Target, a DUF4377 domain-containing protein from Bacteroidota: MQCSKNSAESNEKIMIVGPQLVDCEGVSPMKCMQVKAKESDNWEYFYGNIQGFNYESGYEYVIKVKVEEVKNPPADGSSQQYTLITQVSKTKK

Starting antibody Fv: VH: EVQLVESGGGLVQPGGSLRLSCAASGFTISLFYIHWVRQSPGKGLEWVARIDPSNGDTRYADSVKGRFTISADTSKNTAYLQMNSLRAEDTAIYYCSREALGLPRIFDYWGQGTLVTVSS VL: DIQMTQSPILLSASVGDRVTITCRASQDISRFLAWYQQRTNGSPRLLIYSASVLQSGVPSRFSGSRSGTDFTLTISSLQPEDIADYYCQQGYSYPFTFGAGTKVEIK

Modelled complex:
Amino acid sequence: MQCSKNSAESNEKIMIVGPQLVDCEGVSPMKCMQVKAKESDNWEYFYGNIQGFNYESGYEYVIKVKVEEVKNPPADGSSQQYTLITQVSKTKK
Amino acid sequence: EVQLVESGGGLVQPGGSLRLSCAASGFTISLFYIHWVRQSPGKGLEWVARIDPSNGDTRYADSVKGRFTISADTSKNTAYLQMNSLRAEDTAIYYCSREALGLPRIFDYWGQGTLVTVSS
Amino acid sequence: DIQMTQSPILLSASVGDRVTITCRASQDISRFLAWYQQRTNGSPRLLIYSASVLQSGVPSRFSGSRSGTDFTLTISSLQPEDIADYYCQQGYSYPFTFGAGTKVEIK
């Protein structure tokens, strides 16, 4: 039995994760995952990491994640922390 | 393509109400934070409100708290701004915008804006 | 609230000039600074995020830099299509705040 405290706000989201990393620009040049909410959407660059998610190129994933706002984020970090809750599917592409 | 289209602006008297809509296409709004930002000659660009459409969580600028309500209907992929007790200083072009993923707190897409005029 | 002090308010320059717009935050905002371009009758368009990172599709003549709480947008060679208003925005803490803007024109 755990009530939510006033430390961080979280929500859960389902994301489709694409099979290839793409070159992108975060704080510096990096490789980005591509994500979307549903099959009919366009791919979006995801500039962060998903804690607990072991990404492998060549697979399309459906995952459920928890998203929490980070107070006072570091200069090269994100203001949101993504954490894997469930890997719903992993499909070879 | 990603699009945000605002509607619902117009002329309203002080104390009146107006409801703005922000119809999104090319992406699913529940994945993103959706914001309202307004622009006026006197105050320039001013952040107004934000919603997480996936859970209804909201934040407001102090200048609108208690008078404006941001909401979303994920089945229509649309966000809304209900504006009550309008004042002359609420006169502005209202934009809806999308917060980028991963490195948030920047607005990567903006709608065309809808003009709200509060005048006698 | 974090104040963003932007200067100059008006910048007149010739095609080909190097132009610089500055923005100072009233407190540390780390690298959470964005620059937007807004042409007449247009919506804001993201140019630079994280103080210095160029948004996709933005010409390479635009660049951004940070020194402490001072931030700079530079256009290395001003072009006619760069006539616009330019705004900085901090994303460090709510409420997100913007500079008052810089109008850039060709003389």

The site combined target strand residues, including Lys13, Met15 and Glu69, with several loops. In the starting design, heavy CDR-H1 lay against target Lys13, Met15, Ala37 and Asp41, and CDR-H2 formed salt bridges with target Lys13 and Glu69. CDR-H3 reached target Glu44, Tyr47, Ser78 and Ser79, while the light chain met target Glu25, Pro73 and Ala75.

All structures and effects on binding described here came from computation, not from experiment. Antibody residues are labelled heavy or light and numbered sequentially along each chain. Each mutant was compared with its parent, the best design at that point.

## Mutant 1

Heavy Leu101 to Asp, heavy Arg105 to Leu and light Phe32 to Tyr were together expected to reduce affinity greatly. In the parent, heavy Leu101 lay loosely beside target Val35, Glu44 and several tyrosines, heavy Arg105 hydrogen-bonded to target Ser79, and light Phe32 rested on target Pro73. The mutant could not be placed reliably. A carboxylate may have suited the largely hydrophobic patch poorly, and leucine could not replace arginine's side-chain hydrogen bond, but neither effect was isolated. The parent was kept.

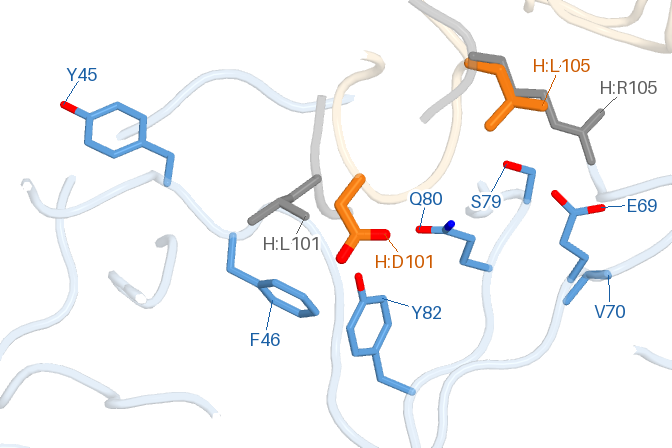
Heavy Arg105 to Leu and Leu101 to Asp, overlaid on the parent's pose near target Tyr45, Phe46, Glu69 and Ser79, with old side chains gray, new ones orange and target residues blue. These views use one predicted model apiece and draw its polar contacts as dashes; a bond that most other predictions lack is treated as absent in the text.

## Mutant 2

Pairing heavy Asp57 to Val with heavy Leu101 to Gly was expected to reduce affinity sharply. Heavy Asp57 had made no persistent contact, heavy Leu101 had made only glancing ones, and no dependable complex emerged for the mutant. Glycine may have left the patch around target Val35 uncovered or loosened CDR-H3, although the contacts alone did not account for so large a loss. Neither substitution was retained.

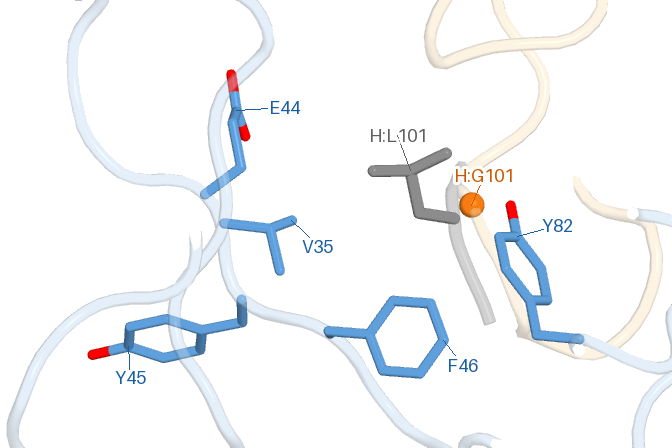
Heavy Leu101 to Gly, with target Val35, Glu44, Tyr45, Phe46 and Tyr82.

## Mutant 3

Light Tyr49 to Asn was expected to leave affinity about the same. The framework tyrosine had hydrogen-bonded to the backbone of target Glu25, whereas the shorter asparagine found no regular partner. New contacts elsewhere may have compensated, among them heavy Tyr33 against target Glu69 and a hydrogen bond from the heavy Leu103 backbone to target Ser79. Tyrosine stayed in place.

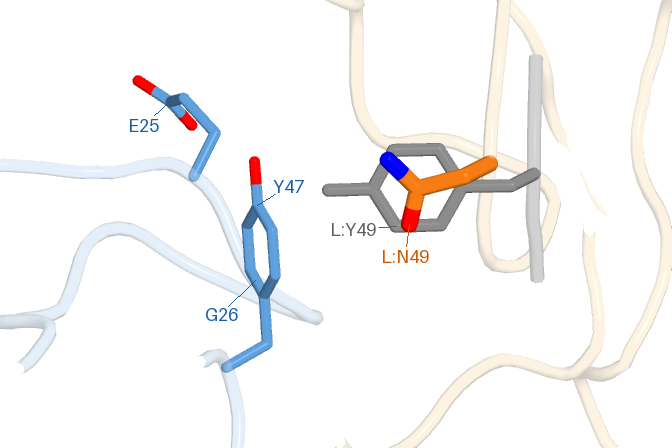
Light Tyr49 to Asn, with target Glu25, Gly26 and Tyr47.

## Mutant 4

With heavy Leu31 to Met and heavy Pro104 to Ser, affinity was expected to fall. Heavy Leu31 had packed against target Met15, Lys36 and Ala37, its backbone bonded to target Lys13. Heavy Pro104 had no lasting contact, but its ring may have held CDR-H3 in shape. The mutant's binding mode was uncertain, so the loss could not be traced to either position, and the parent was kept.

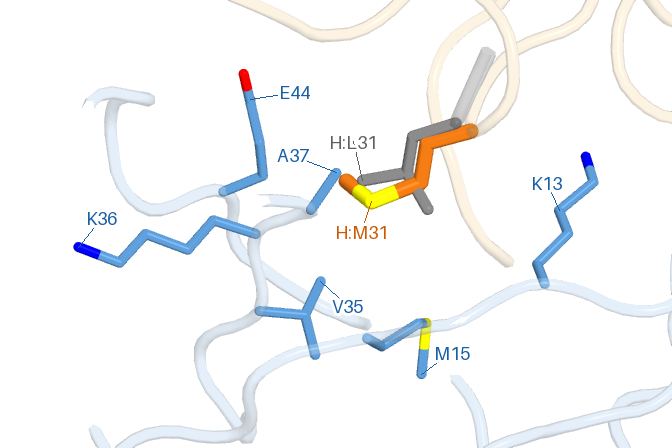
Heavy Leu31 to Met, near target Lys13, Met15, Lys36 and Ala37.

## Mutant 5

Heavy Asp52 to Ser had little expected effect on affinity. This CDR-H2 position exchanged a salt bridge with target Lys13 for a hydrogen bond to target Asn11, and the bridge between heavy Arg59 and target Glu69 also disappeared. These charge pairs apparently contributed little overall, as is common where water competes for the charges. The substitution was not adopted.

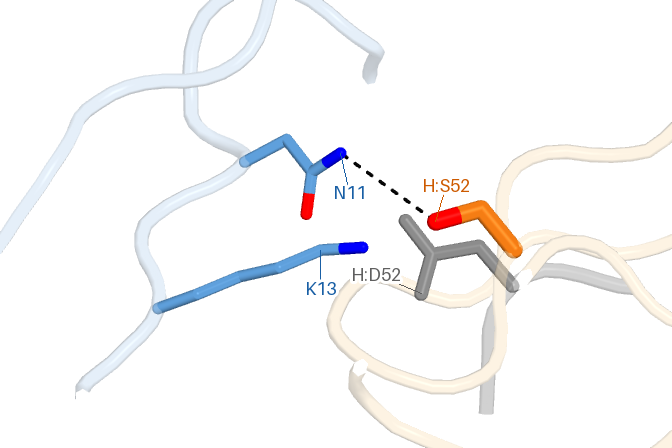
Heavy Asp52 to Ser, with target Asn11 and Lys13.

## Mutant 6

Heavy Phe32 to Ile, light Arg31 to Trp and light Tyr49 to Val were jointly expected to reduce affinity. Heavy Phe32 had leaned on target Glu44, light Arg31 had grazed target Val27 and Ala75, and light Tyr49 had bonded to the target Glu25 backbone. No trustworthy pose was obtained. Since asparagine had been tolerated at light position 49, losing that hydrogen bond seemed an insufficient explanation, and the branched or bulky replacements may have fitted badly. All three were discarded.

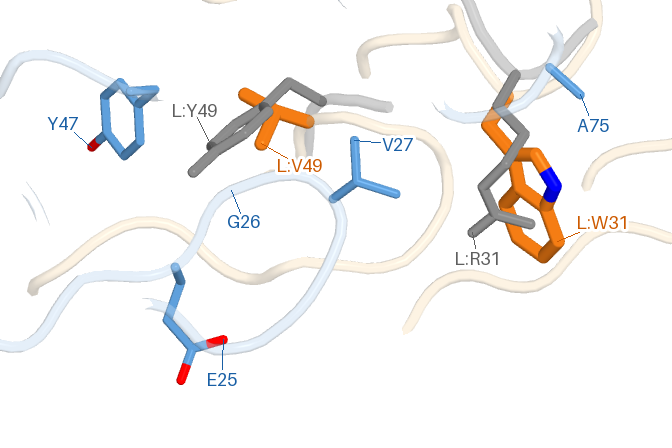
Light Arg31 to Trp and Tyr49 to Val, near target Glu25, Val27, Tyr47 and Ala75.

## Mutant 7

Light Ser56 to Arg was expected to enhance affinity. Serine at this CDR-L2 position had not engaged the target, but arginine packed against target Tyr45. Its length probably closed the gap, and a flat, cationic guanidinium group is generally a good partner for an aromatic ring. This mutant became the parent.

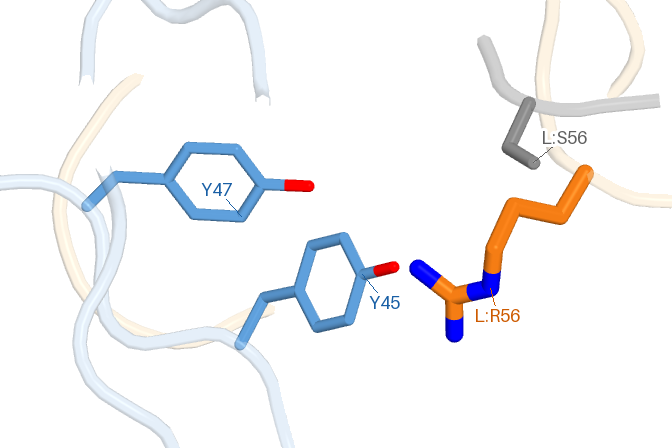
Light Ser56 to Arg, with target Tyr45 and Tyr47.

## Mutant 8

After heavy Thr28 to Ser, expected affinity was essentially unchanged. Threonine had touched target Ala37 and hydrogen-bonded to target Asp41 through both backbone and side chain. Serine kept only the side-chain bond, which suggested that the hydroxyl mattered more than the methyl group. Threonine was retained.

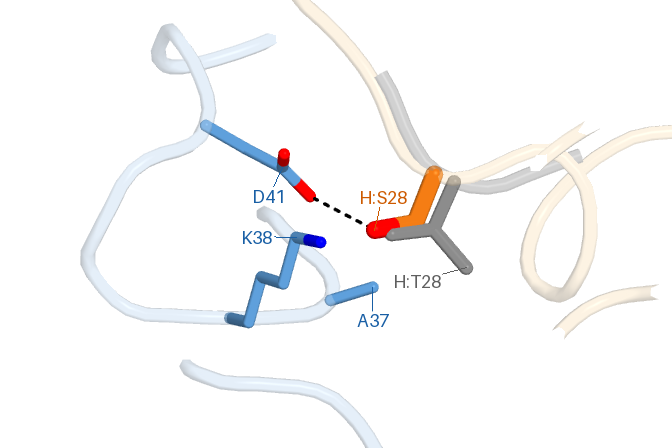
Heavy Thr28 to Ser, with target Ala37, Lys38 and Asp41.

## Mutant 9

The combination of heavy Phe32 to Leu, light Arg56 to Ser and light Tyr92 to Gly was expected to reduce affinity. Heavy Leu32 lost the packing on target Glu44 and only brushed target Lys13, while light Gly92 gave up a marginal contact with target Pro73. Light Ser56 no longer reached target Tyr45, and this reversal of the earlier gain probably explained at least part of the loss. The parent was unchanged.

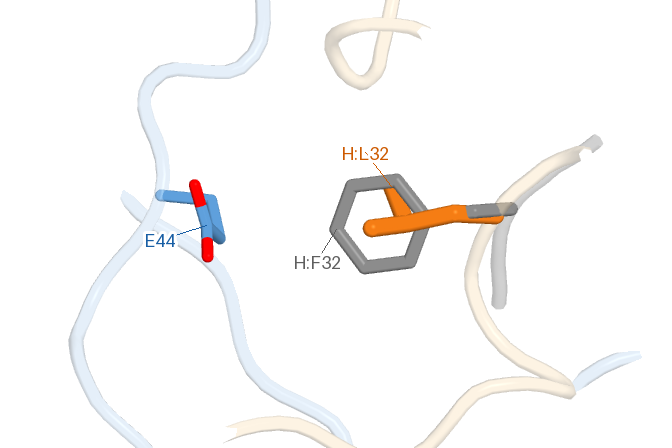
Heavy Phe32 to Leu, with target Glu44.

## Mutant 10

Heavy Leu31 to Met, heavy Glu99 to Gly and light Ser30 to Thr were together expected to enhance affinity greatly. The substituted residues' own contacts did not explain this. Heavy Met31 kept target Lys36 and Ala37 but lost Lys13 and Met15, light Thr30 lost its hold on target Ala75, and heavy position 99 had no stable contact before or after.

Elsewhere, backbone-to-backbone hydrogen bonds joined heavy Gly26 to target Asn42 and heavy Gly102 to target Ser79, and heavy Leu101 settled against target Phe46. Heavy Arg50 and Arg59 lost their salt bridges to target Glu69. Glycine at heavy position 99 may have let CDR-H3 reseat, but it was not tested alone. All three substitutions were carried forward.

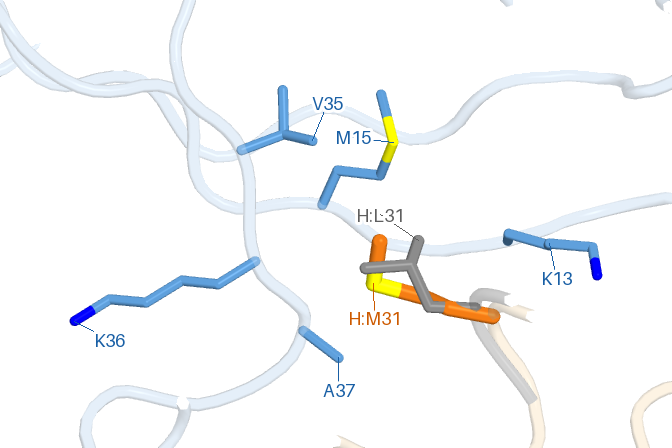
Heavy Leu31 to Met, with target Lys13, Met15, Val35, Lys36 and Ala37.

## Mutant 11

For heavy Thr28 to Tyr, a large reduction in affinity was expected. The ring packed against target Ala37 and Lys38, but both hydrogen bonds to target Asp41 were lost. Taken with the tolerated serine, this suggested that the aspartate needed a hydroxyl held close to the antibody backbone, for which extra packing was no substitute. The parent was kept.

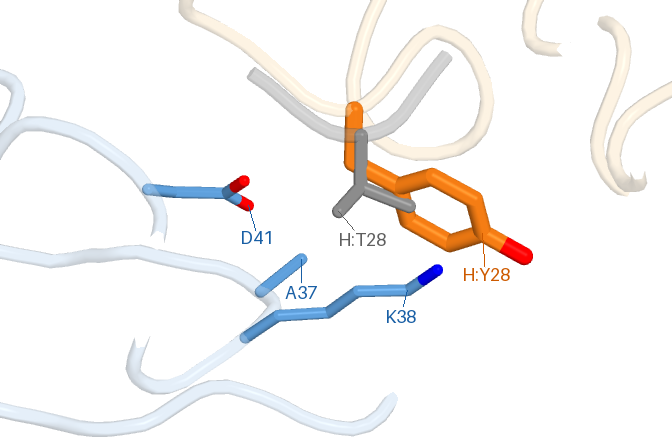
Heavy Thr28 to Tyr, with target Ala37, Lys38 and Asp41.

## Mutant 12

Heavy Met31 to Leu, heavy Phe32 to Tyr and light Arg56 to Ser were expected to reduce affinity as a set. Heavy Leu31 added contacts with target Lys13 and Met15. However, heavy Tyr32 only skimmed target Glu44, and light Ser56 lost the packing and hydrogen bond that arginine by then made with target Tyr45. Those losses plausibly outweighed the added contacts, and the set was dropped.

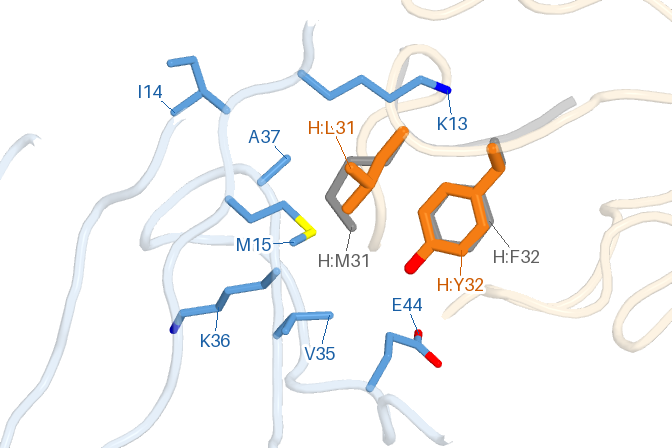
Heavy Met31 to Leu and Phe32 to Tyr, near target Lys13, Met15, Ala37 and Glu44.

## Mutant 13

Introducing heavy Ser30 to Leu, heavy Arg105 to Ser and light Arg56 to Pro was expected to reduce affinity severely. In the parent, the heavy Ser30 backbone bonded to target Lys13, heavy Arg105 formed a salt bridge with target Glu69, and light Arg56 engaged target Tyr45. The mutant could not be modelled in place with confidence, but short, uncharged residues were unlikely to replace either arginine. None of the three was kept.

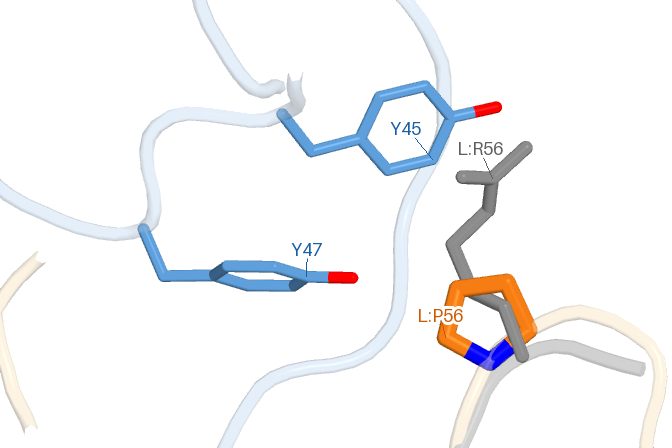
Light Arg56 to Pro, with target Tyr45 and Tyr47.

## Mutant 14

Heavy Gly26 to Ser was expected to be roughly neutral for affinity. The backbone-to-backbone hydrogen bond with target Asn42 survived, although a second bond to that residue did not. A contact made through the main chain presumably left room for a small side chain. Glycine was retained.

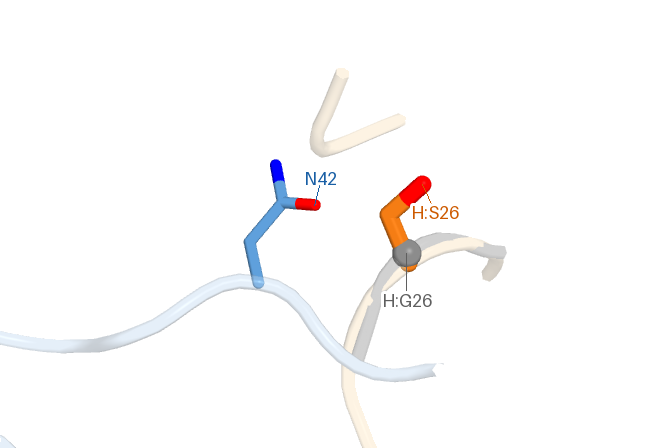
Heavy Gly26 to Ser, with target Asn42.

## Mutant 15

Heavy Leu101 to Phe with heavy Asp108 to Arg was expected to enhance affinity. Where leucine had packed only on target Phe46, phenylalanine also covered target Val35 and Glu44, and its backbone hydrogen-bonded to that of target Tyr47. Heavy Ala100 gained contact with target Tyr47, heavy Met31 shifted from target Lys36 to Lys13 and Met15, and heavy Phe32 lost its packing on target Glu44. The ring probably filled the hydrophobic patch better. Heavy position 108 had no steady contact in either form, though an indirect contribution could not be excluded. Both substitutions were kept.

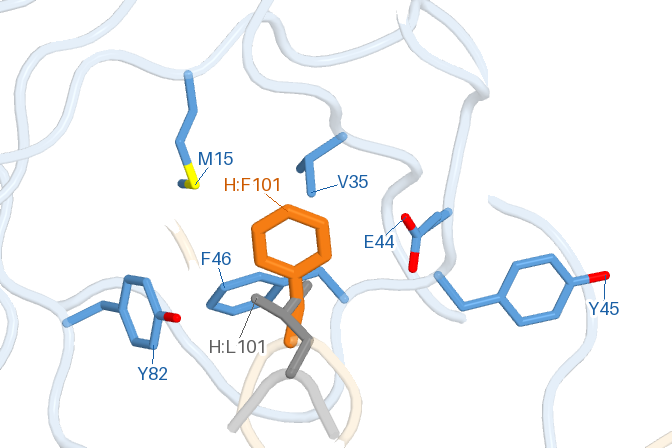
Heavy Leu101 to Phe, near target Val35, Glu44, Tyr45, Phe46 and Tyr82.

## Resulting design and preferences of the site

Mutant 15 was the best design overall: VH: EVQLVESGGGLVQPGGSLRLSCAASGFTISMFYIHWVRQSPGKGLEWVARIDPSNGDTRYADSVKGRFTISADTSKNTAYLQMNSLRAEDTAIYYCSRGAFGLPRIFRYWGQGTLVTVSS VL: DIQMTQSPILLSASVGDRVTITCRASQDITRFLAWYQQRTNGSPRLLIYSASVLQRGVPSRFSGSRSGTDFTLTISSLQPEDIADYYCQQGYSYPFTFGAGTKVEIK

It carried heavy Leu31 to Met, Glu99 to Gly, Leu101 to Phe and Asp108 to Arg, with light Ser30 to Thr and Ser56 to Arg. Its interface was modelled with confidence, and its expected affinity was far above that of the starting design.

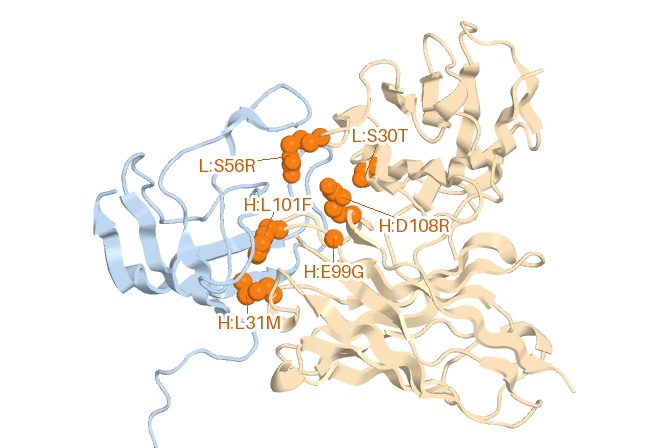
The final complex, with the target pale blue, the antibody pale orange and side chains that differ from the start as orange spheres.

The predictions favored a large hydrophobic residue at heavy position 101, with phenylalanine against target Val35 and Phe46. They also favored a small hydroxyl side chain at heavy position 28 for target Asp41, and arginine at light position 56, which ultimately met both target Tyr45 and Glu25. Heavy Arg98 and Arg105 supplied positive charge opposite target Glu44 and Glu69. Heavy Met31, heavy Gly99 and light Thr30 were supported only as a group, and heavy Phe101 and Arg108 only as a pair.

Heavy positions 26 and 52 and light position 49 each tolerated the one substitution tested there alone. The clearest thing to avoid was a bulky ring at heavy position 28. Aspartate or glycine at heavy position 101, removal of heavy Arg105 and replacement of heavy Phe32 were also disfavored, although each was tested only alongside other substitutions.